Tuning a nanobody against a bacterial winged helix protein

The target is a bacterial winged helix DNA-binding domain-containing protein: MVVNLFQNFNKAFESKVRLGIMSILMVNDNVDFSTLKDLLQVTDGNLASHSKALEELNYIKISKQFIGKKPNTTYEATEIGKKAFADHLNSLELLLKSNK

The starting nanobody, numbered sequentially along its chain, is: EVQLVESGGGLVQPGGSLRLSCAASGRISSDDLMAWYRQAPGKGRELVAGIGADGGTQYADSVKGRFTISRDNAKNTLYLQMNSLRPEDTAVYYCAAVIDGDDDDEDSDNGFTLYWGQGTLVTVSS

Predicted structure:
């Protein structure tokens, strides 16, 4: 029986924005809103909705604080999120190997 | 919409105390960052104290140990207890709520919008 090639893909990472968020957070600790928005080239609302989706999955932690007199929002990957992303990358690697 | 109404300001002698209140209504959540700012004559607004969803607090160095920020989520009310007041504390005090921005919000600044109350005057004078 032929198995669906995408059966093991994590649906959270089917969005290029959520994939991009996790890619950045895998290698950077504690990235703020403006940096993440600039790297992804998305709107405020688009970043907010996708980051909330990842937070609801416990893949990222969103922190809010004041830096000086200005509010600031920062993002970091959780251990659960890091593992989920690594598993997704492994699924992509297995797909590549199966097509040789 | 968010509406913020401050109360509790007034005239007080140096060394005295005041408790400011801010009633919040509208689309505000216990997850939203809230703060007190102040503006003295001829100066810009400065952060006095902030409080987060987890109850974590931040204070300006000039008020640490004298001022206490708190919130009552059931009443949707923010407080500032001000003790050992000094003439330098004379200012209009503003309640602020930090709401996550969206595509519709032209005033979004780093992914948020600050909503302000009308302010309450605190005068510290002998």
């Amino acid at each position: 029986m032929v198995v669906n090639l995408f059966q093991n893909f994590n649906k959270a990472f089917e969005s290029k924005v959520r994939l991009g968020i996790m890619s950045i957070l895998m290698v950077n600790d504690n990235v703020d809103f403006s940096t993440l928005k600039d790297l992804l080239q998305v709107t405020d609302g688009n970043l907010a909705s996708h980051s909330k989706a990842l937070e609801e999955l416990n893949y990222i932690k969103i922190s809010k604080q004041f830096i000086g007199k200005k509010p600031n929002t920062t993002y970091e990957a959780t251990e659960i999120g890091k593992k989920a992303f690594a598993d997704h990358l492994n699924s992509l690697e297995l797909l590549l190997k199966s097509n040789k | 919409e968010v509406q913020l109404v401050e109360s509790g300001g007034g005239l007080v002698q140096p060394g005295g105390s005041l408790r400011l209140s801010c009633a919040a209504s509208g689309r505000i959540s216990s997850d939203d960052l809230m703060a007190w700012y102040r503006q003295a004559p001829g100066k810009g607004r400065e952060l006095v104290a902030g409080i987060g969803a987890d109850g974590g607090t931040q204070y300006a160095d000039s008020v640490k140990g004298r001022f206490t920020i708190s919130r009552d989520n059931a009443k949707n009310t923010l407080y500032l207890q001000m003790n050992s007041l000094r003439p330098e504390d004379t200012a209009v005090y503003y309640c602020a709520a930090v709401i996550d921005g969206d595509d519709d919000d032209e005033d979004s600044d780093n992914g948020f919008t600050l909503y302000w109350g009308q302010g309450t005057l605190v005068t510290v004078s002998s």

All structures and changes in binding described here are predictions from a computational model that scores interfaces, and none is measured.

Problem: What happens when the nanobody takes three mutations, leucine 33 to aspartate in CDR1, glutamine 58 to threonine in CDR2 and aspartate 100 to glutamine in CDR3?

Solution: The variant is inferior by the score, so the starting design remains the incumbent. Originally, Leu33 lies against the target's strand at Lys64, Gln65 and Phe66, Gln58 hydrogen bonds to the backbone of Phe66, and Asp100 forms a salt bridge with Lys64. The variant has no reliable pose, perhaps because it disturbs packing, hydrogen bonding and charge pairing at once.

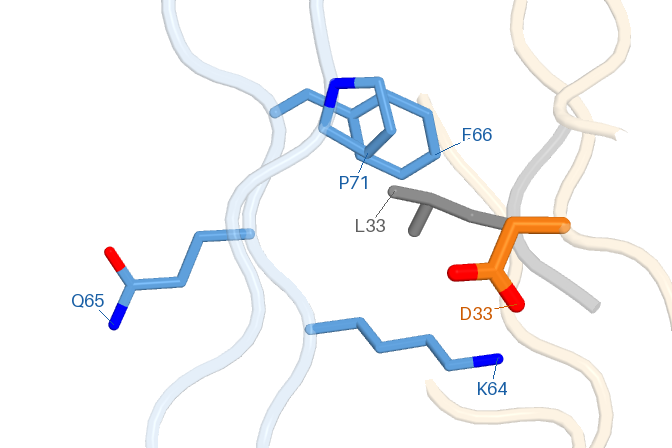
Leucine 33 to aspartate, with the old side chain gray, the new one orange, and target Lys64, Gln65, Phe66 and Pro71 blue. Throughout, dashed lines are the polar contacts of just the one model drawn; the description keeps to bonds found in a majority of the models.

Problem: How does glutamine 58 to tyrosine fare with two CDR3 mutations, aspartate 103 to glutamate and serine 108 to alanine?

Solution: By the score, it is inferior. In the incumbent, Gln58 and Ser108 hydrogen bond to target Phe66 and Asp44 respectively, while Asp103 only grazes the target. Tyrosine lacks the amide and alanine the hydroxyl, but the model cannot place this variant with confidence, so the cause stays open.

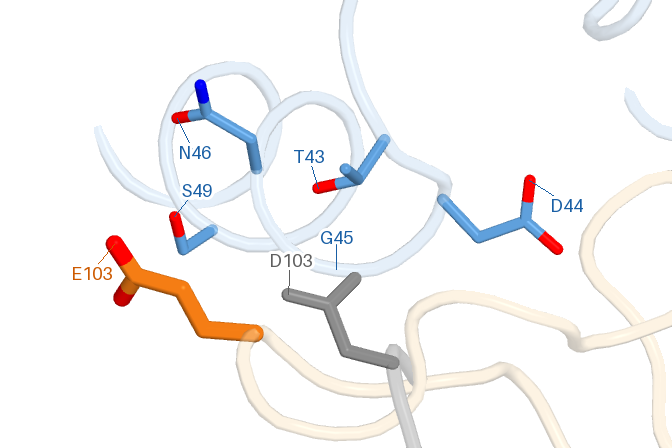
Aspartate 103 to glutamate, overlaid on the earlier pose, with target Thr43, Asp44, Gly45, Asn46 and Ser49.

Problem: What comes of isoleucine 28 to valine in CDR1 together with glutamine 58 to asparagine?

Solution: The pair is inferior by the score and yields no dependable pose. Each side chain loses one carbon. Since the nanobody's Ile28 has no lasting contact with the target, suspicion falls on position 58, where a shorter amide may fail to reach the backbone of target Phe66.

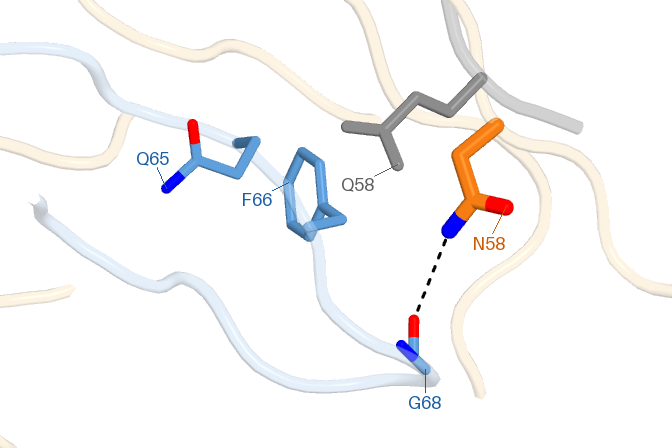
Glutamine 58 to asparagine, with target Gln65, Phe66 and Gly68.

Problem: How does CDR3 respond to valine 98 to tryptophan, aspartate 103 to leucine and asparagine 110 to histidine?

Solution: This step scores as inferior to the incumbent. Val98 rests on the target's Pro71, whereas Asp103 and Asn110 make only glancing contact with the target. Tryptophan may be too bulky here, and leucine may suit polar surroundings poorly, but there is no trustworthy pose to test either idea.

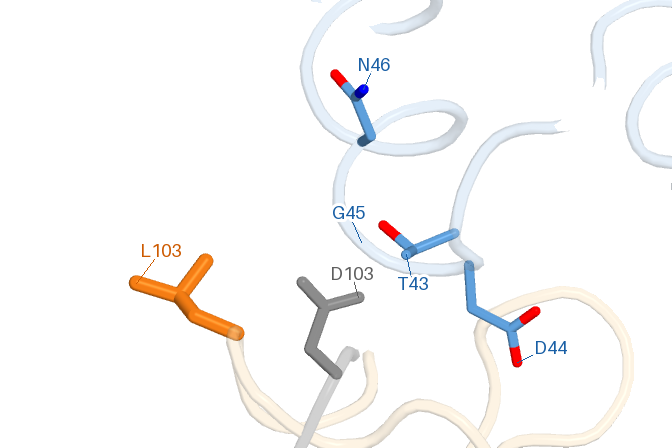
Aspartate 103 to leucine, overlaid on the earlier pose, with target Thr43, Asp44, Gly45 and Asn46.

Problem: What if glutamine 58 to tyrosine comes with aspartate 102 to proline and asparagine 110 to glycine in CDR3?

Solution: The result is inferior by the score, and its placement is uncertain. Beforehand, Asp102 just brushes target Asp44 and Gly45, as Asn110 does target Phe33. Proline restricts a backbone and glycine loosens it, so the loop may change shape, in addition to the loss of the nanobody's Gln58 amide.

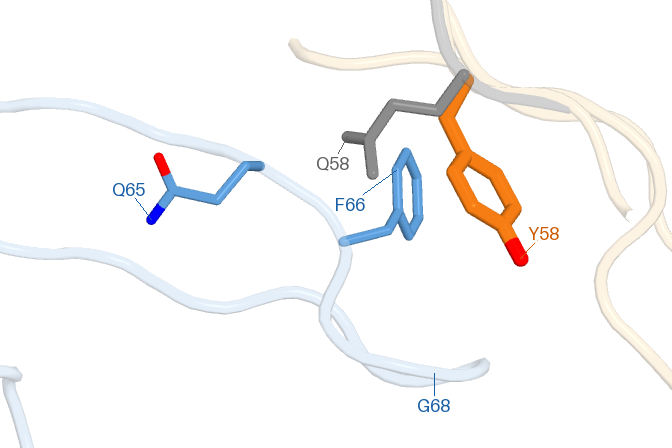
Glutamine 58 to tyrosine, overlaid on the earlier pose, with target Gln65, Phe66 and Gly68.

Problem: What do valine 98 to phenylalanine, glycine 101 to proline and serine 108 to alanine do in CDR3?

Solution: Together they are superior by the score, and all three enter the incumbent. Phe98 keeps valine's contact with target Pro71 and also reaches Phe66. Where Gly101 skimmed the target's Ala48, Pro101 sits against that helix at Asp44, Gly45 and Ala48. Ala108 trades a hydrogen bond to target Asp44 for packing.

Elsewhere, the nanobody's Asp103 gains hydrogen bonds to target Asn46 and Ser49, while Ala35 and Leu47 leave target Phe66 and Tyr37 loses its bond to target Lys69. The two new rings plausibly fill empty space, though no single mutation can claim the credit.

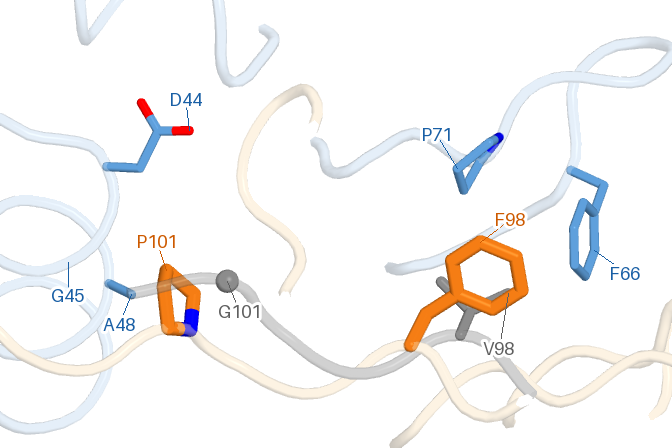
Glycine 101 to proline and valine 98 to phenylalanine, with target Asp44, Gly45, Ala48, Phe66 and Pro71.

Problem: Where do glycine 56 to lysine in CDR2, phenylalanine 98 to leucine and alanine 108 to serine lead?

Solution: They give a design that is inferior by the score. Leu98 touches target Pro71 but no longer Phe66, and position 56 has no steady contact either way. The pose shifts: Ser108 makes backbone hydrogen bonds with target Asp44 and Gly45, and the Ala35, Tyr37 and Leu47 contacts return, but Asp103 loses its bonds to target Asn46 and Ser49. Giving up the aromatic ring is one likely cost.

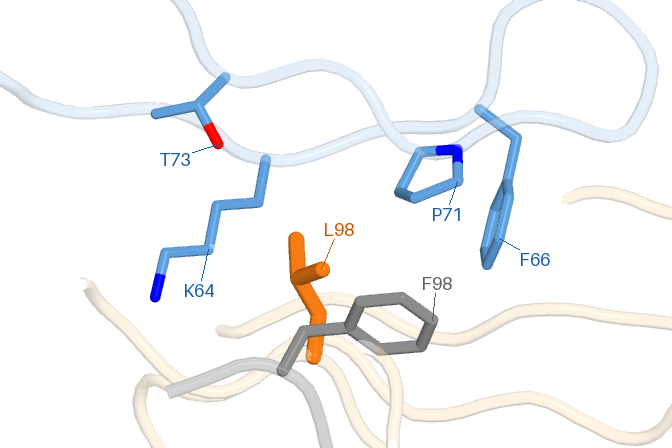
Phenylalanine 98 to leucine, with target Lys64, Phe66, Pro71 and Thr73.

Problem: What is the effect of leucine 33 to methionine plus aspartate 103 to histidine?

Solution: By the score, the variant is inferior. Met33 meets the same target residues as leucine, and the nanobody's Ala53 adds a backbone bond to target Lys64. His103, however, keeps only the backbone bond to target Thr43, dropping those to Asn46 and Ser49. That makes position 103 the more visible suspect, although methionine's flexibility could also carry a cost.

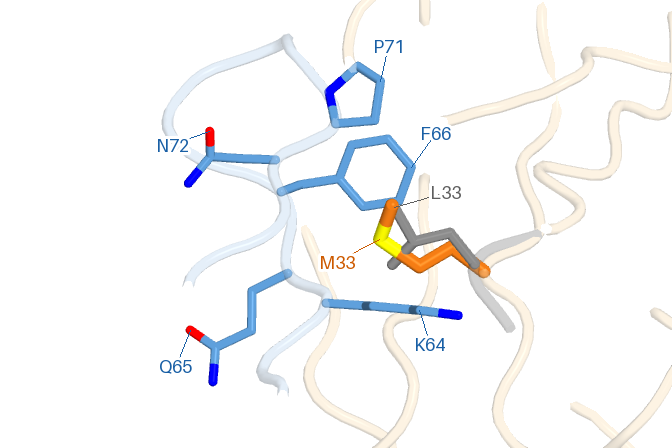
Leucine 33 to methionine, with target Lys64, Gln65, Phe66, Pro71 and Asn72.

Problem: How do glutamine 58 to tyrosine, aspartate 103 to leucine and, in CDR3, glycine 111 to leucine work together?

Solution: The combination is inferior by the score. Tyr58 extends its packing to target Lys69, Leu103 leans on target Ser49, and Leu111 finds target Phe33. In exchange, the hydrogen bonds from Asp103 disappear, as does the one from Gly111 to target Asp44, and Pro101 partly leaves the helix. The added hydrophobic contact apparently does not repay these losses.

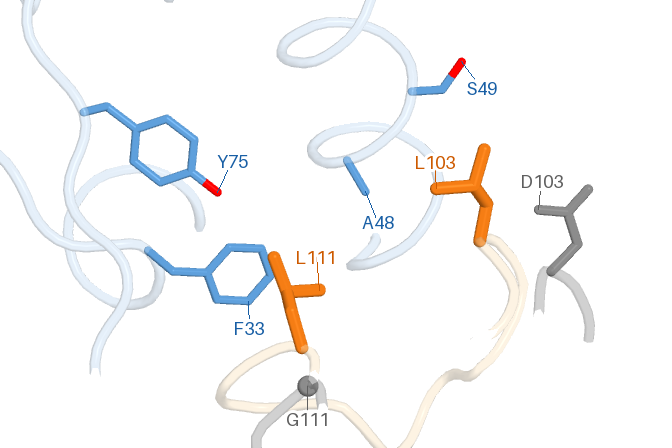
Aspartate 103 to leucine and glycine 111 to leucine, with the old binder overlaid on the new pose beside target Phe33, Ala48, Ser49 and Tyr75.

Problem: What follows from aspartate 103 to glutamate with leucine 114 to histidine, near the end of CDR3?

Solution: This design is superior by the score and becomes the incumbent. Glu103 keeps the negative charge but packs against target Gly45 and Ser49 in place of aspartate's hydrogen bonds. His114 lightly touches target Pro71, where leucine had no steady contact.

The nanobody's Ala35 and Leu47 return to target Phe66 and Tyr37 regains its bond to target Lys69, while losses include a salt bridge from Asp32 to target Lys64. A similar trade accompanied the inferior Leu98 variant, so the contacts do not fully explain the gain.

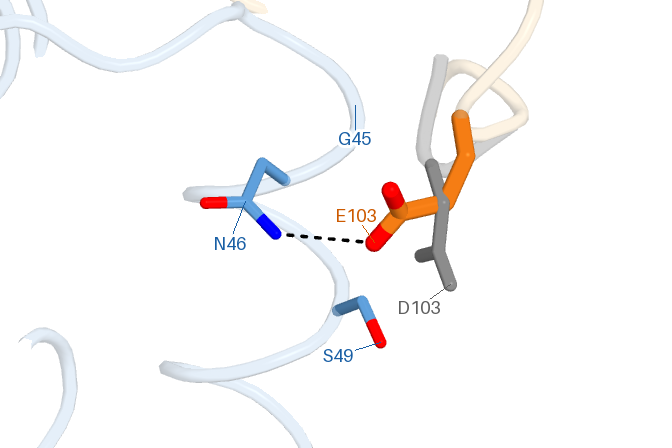
Aspartate 103 to glutamate, with target Gly45, Asn46 and Ser49.

Problem: How does this incumbent take leucine 33 to alanine, glutamine 58 to threonine and glycine 111 to tryptophan?

Solution: The variant is far inferior by the score, with no convincing pose. Leu33 had covered target Lys64, Gln65, Phe66 and Pro71, with Gln58 also on Phe66, and shorter side chains probably leave that surface bare. Tryptophan may also crowd the spot where the backbone of Gly111 bonds to target Asp44.

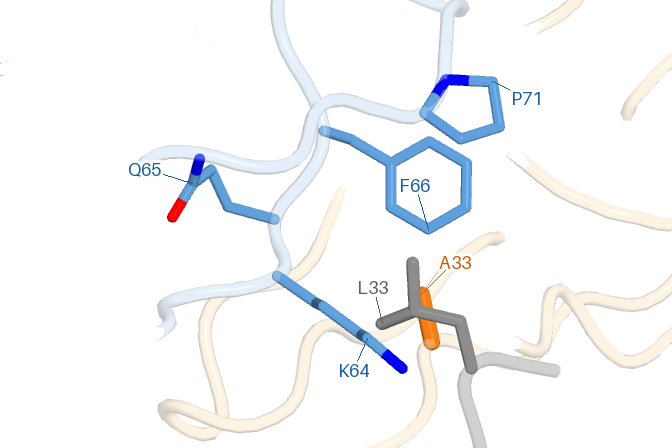
Leucine 33 to alanine, with target Lys64, Gln65, Phe66 and Pro71.

Problem: What about glycine 50 to leucine in CDR2 and asparagine 110 to isoleucine?

Solution: By the score this is far inferior, and the model settles on no clear arrangement. Gly50 had been at the edge of contact with target Phe66, and Asn110 with target Phe33, Ser34, Asp44, Pro71 and Asn72. Light contact need not mean spare room, and branched hydrophobic side chains may fit poorly at either site.

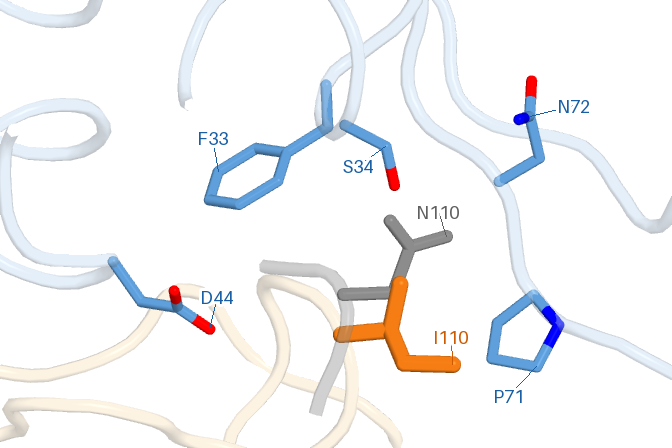
Asparagine 110 to isoleucine, with target Phe33, Ser34, Asp44, Pro71 and Asn72.

Problem: What results from alanine 35 to proline in CDR1 alongside glycine 50 to phenylalanine?

Solution: The step is inferior by the score. Pro35 keeps alanine's contact with target Phe66, and Phe50 now presses on that residue too, but the nanobody's Gln58 stops packing there. The new ring may simply displace an existing partner, and proline, which lacks a backbone NH, could unsettle the nanobody's fold.

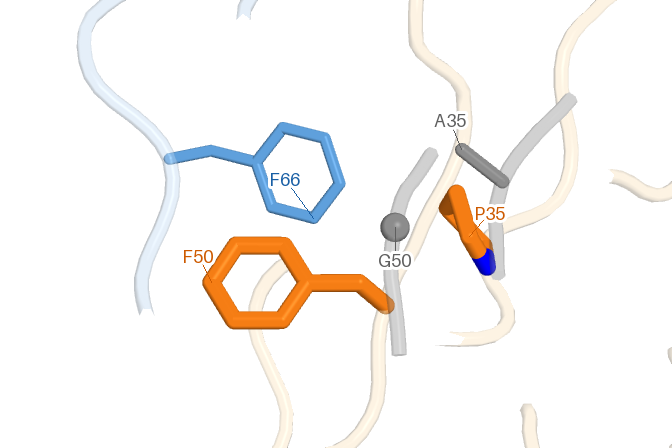
Alanine 35 to proline and glycine 50 to phenylalanine, with target Phe66.

Problem: What happens with one mutation in each CDR: isoleucine 28 to valine, glycine 56 to lysine and threonine 113 to valine?

Solution: The trio is superior by the score and is carried forward. None of these positions holds a steady target contact before or after. The framework's Tyr37 gains packing on target Lys69 and Glu103 loses it on target Gly45, so the benefit seems indirect and is not clearly explained. Val28 and Lys56 each appeared in an inferior variant earlier, which hints that their companions were responsible then.

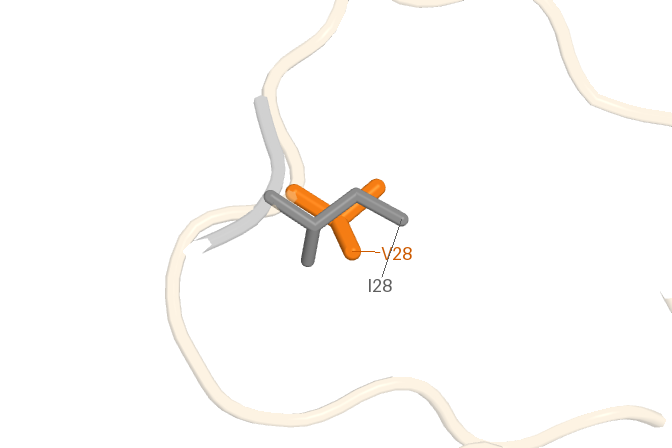
Isoleucine 28 to valine, with no target residue near enough to draw.

Problem: How does CDR1 respond to aspartate 31 to tyrosine and alanine 35 to tryptophan?

Solution: The outcome is far inferior by the score. Position 31 only grazes target Lys64 in either form. Trp35 spreads from target Phe66 to Lys69 and Pro71, but the framework's Tyr37 loses its hold on Lys69 and Leu47 comes off Phe66. Despite new polar contacts from the nanobody's Asp32 and Gln58, the large ring seems to wedge the framework away.

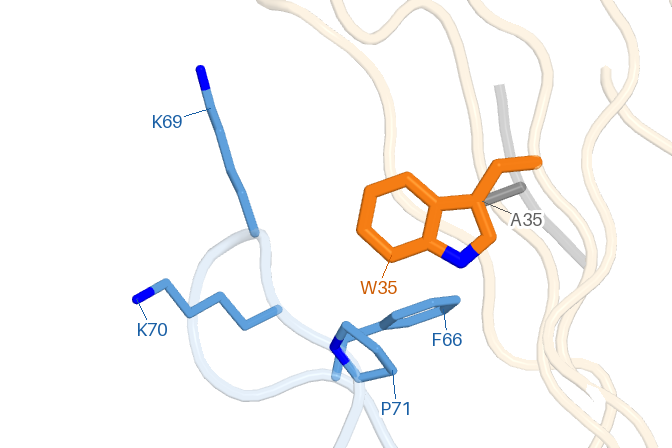
Alanine 35 to tryptophan, with target Phe66, Lys69, Lys70 and Pro71.

Problem: What do leucine 33 to tyrosine, alanine 108 to valine and, in CDR3, phenylalanine 112 to proline bring?

Solution: They score as far inferior and leave no credible pose. In the incumbent, Leu33 and Phe112 both lie on target Lys64 and Pro71, and Ala108 fits against target Asp44. Proline cannot supply phenylalanine's broad surface, and the two larger side chains may not fit, but these effects cannot be separated.

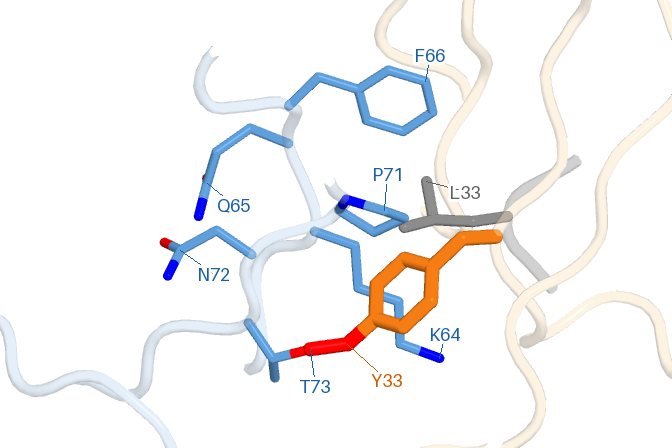
Leucine 33 to tyrosine, with target Lys64, Gln65, Phe66, Pro71, Asn72 and Thr73.

Problem: How does leucine 33 to asparagine fare with phenylalanine 98 to aspartate?

Solution: The pair is far inferior by the score. In a different pose, Asn33 hydrogen bonds to the backbone of target Gln65 and Asp98 forms a salt bridge with target Lys64. Both positions lose target Pro71, however, and 98 also loses Phe66. Those nonpolar rings appear to need hydrophobic cover that new polar bonds cannot replace.

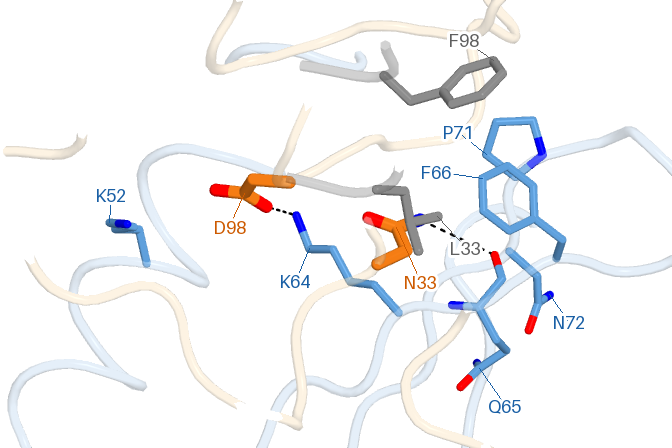
Leucine 33 to asparagine and phenylalanine 98 to aspartate, with target Lys52, Lys64, Gln65, Phe66, Pro71 and Asn72.

Problem: What comes of aspartate 31 to arginine, glutamine 58 to methionine and, in CDR3, aspartate 105 to arginine?

Solution: This variant is inferior by the score. Arg31 gains a salt bridge with target Glu55, and Arg105 a backbone bond with target Gly45. Met58 still touches target Phe66 but lacks glutamine's hydrogen bond, while Ala35 leaves Phe66 and Tyr37 lets go of target Lys69. Those losses plausibly outweigh the additions.

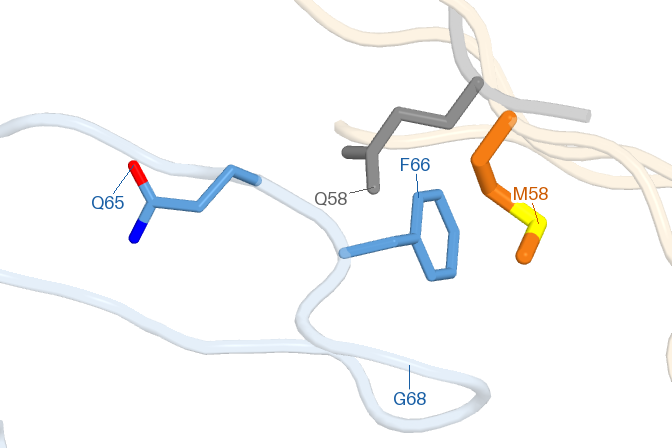
Glutamine 58 to methionine, with target Gln65, Phe66 and Gly68.

The best design overall carries Val28, Lys56, Phe98, Pro101, Glu103, Ala108, Val113 and His114. It is far superior to the start by the score, and its interface is predicted with moderate confidence.

Its sequence is: EVQLVESGGGLVQPGGSLRLSCAASGRVSSDDLMAWYRQAPGKGRELVAGIGADGKTQYADSVKGRFTISRDNAKNTLYLQMNSLRPEDTAVYYCAAFIDPDEDDEDADNGFVHYWGQGTLVTVSS

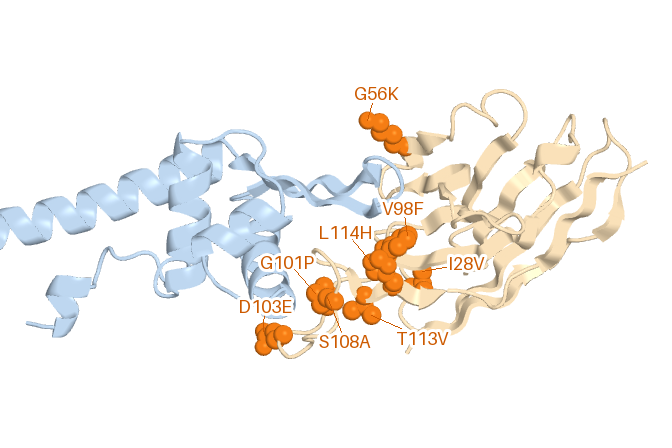
The final complex, with the target pale blue, the nanobody pale orange and the side chains that differ from the start as orange spheres.

For this target, the predictions favor well-fitted hydrophobic cover over Phe66 and Pro71. The nanobody's Leu33 and Phe98 touch both, with Ala35 and Leu47 on the first and Phe112 and His114 on the second. Polar contacts surround that patch: Gln58 and Tyr37 bond to the target backbone at Phe66 and Lys69, and Asp100 pairs with target Lys64.

Along the target's helix, the favored nanobody residues are a compact Pro101, the small Ala108 and Gly111 beside target Asp44, and an acidic Glu103, which in the final model hydrogen bonds to target Ser49.

The predictions disfavor polar replacements at nanobody positions 33 and 98, bulk at 35, 50 and 111, and leucine or histidine at 103. Every variant that replaces Leu33, Gln58 or Asn110 is inferior by the score. Because the mutations always come in groups, these preferences are inferences, but they point toward keeping the existing fit and adding to it only where there is room.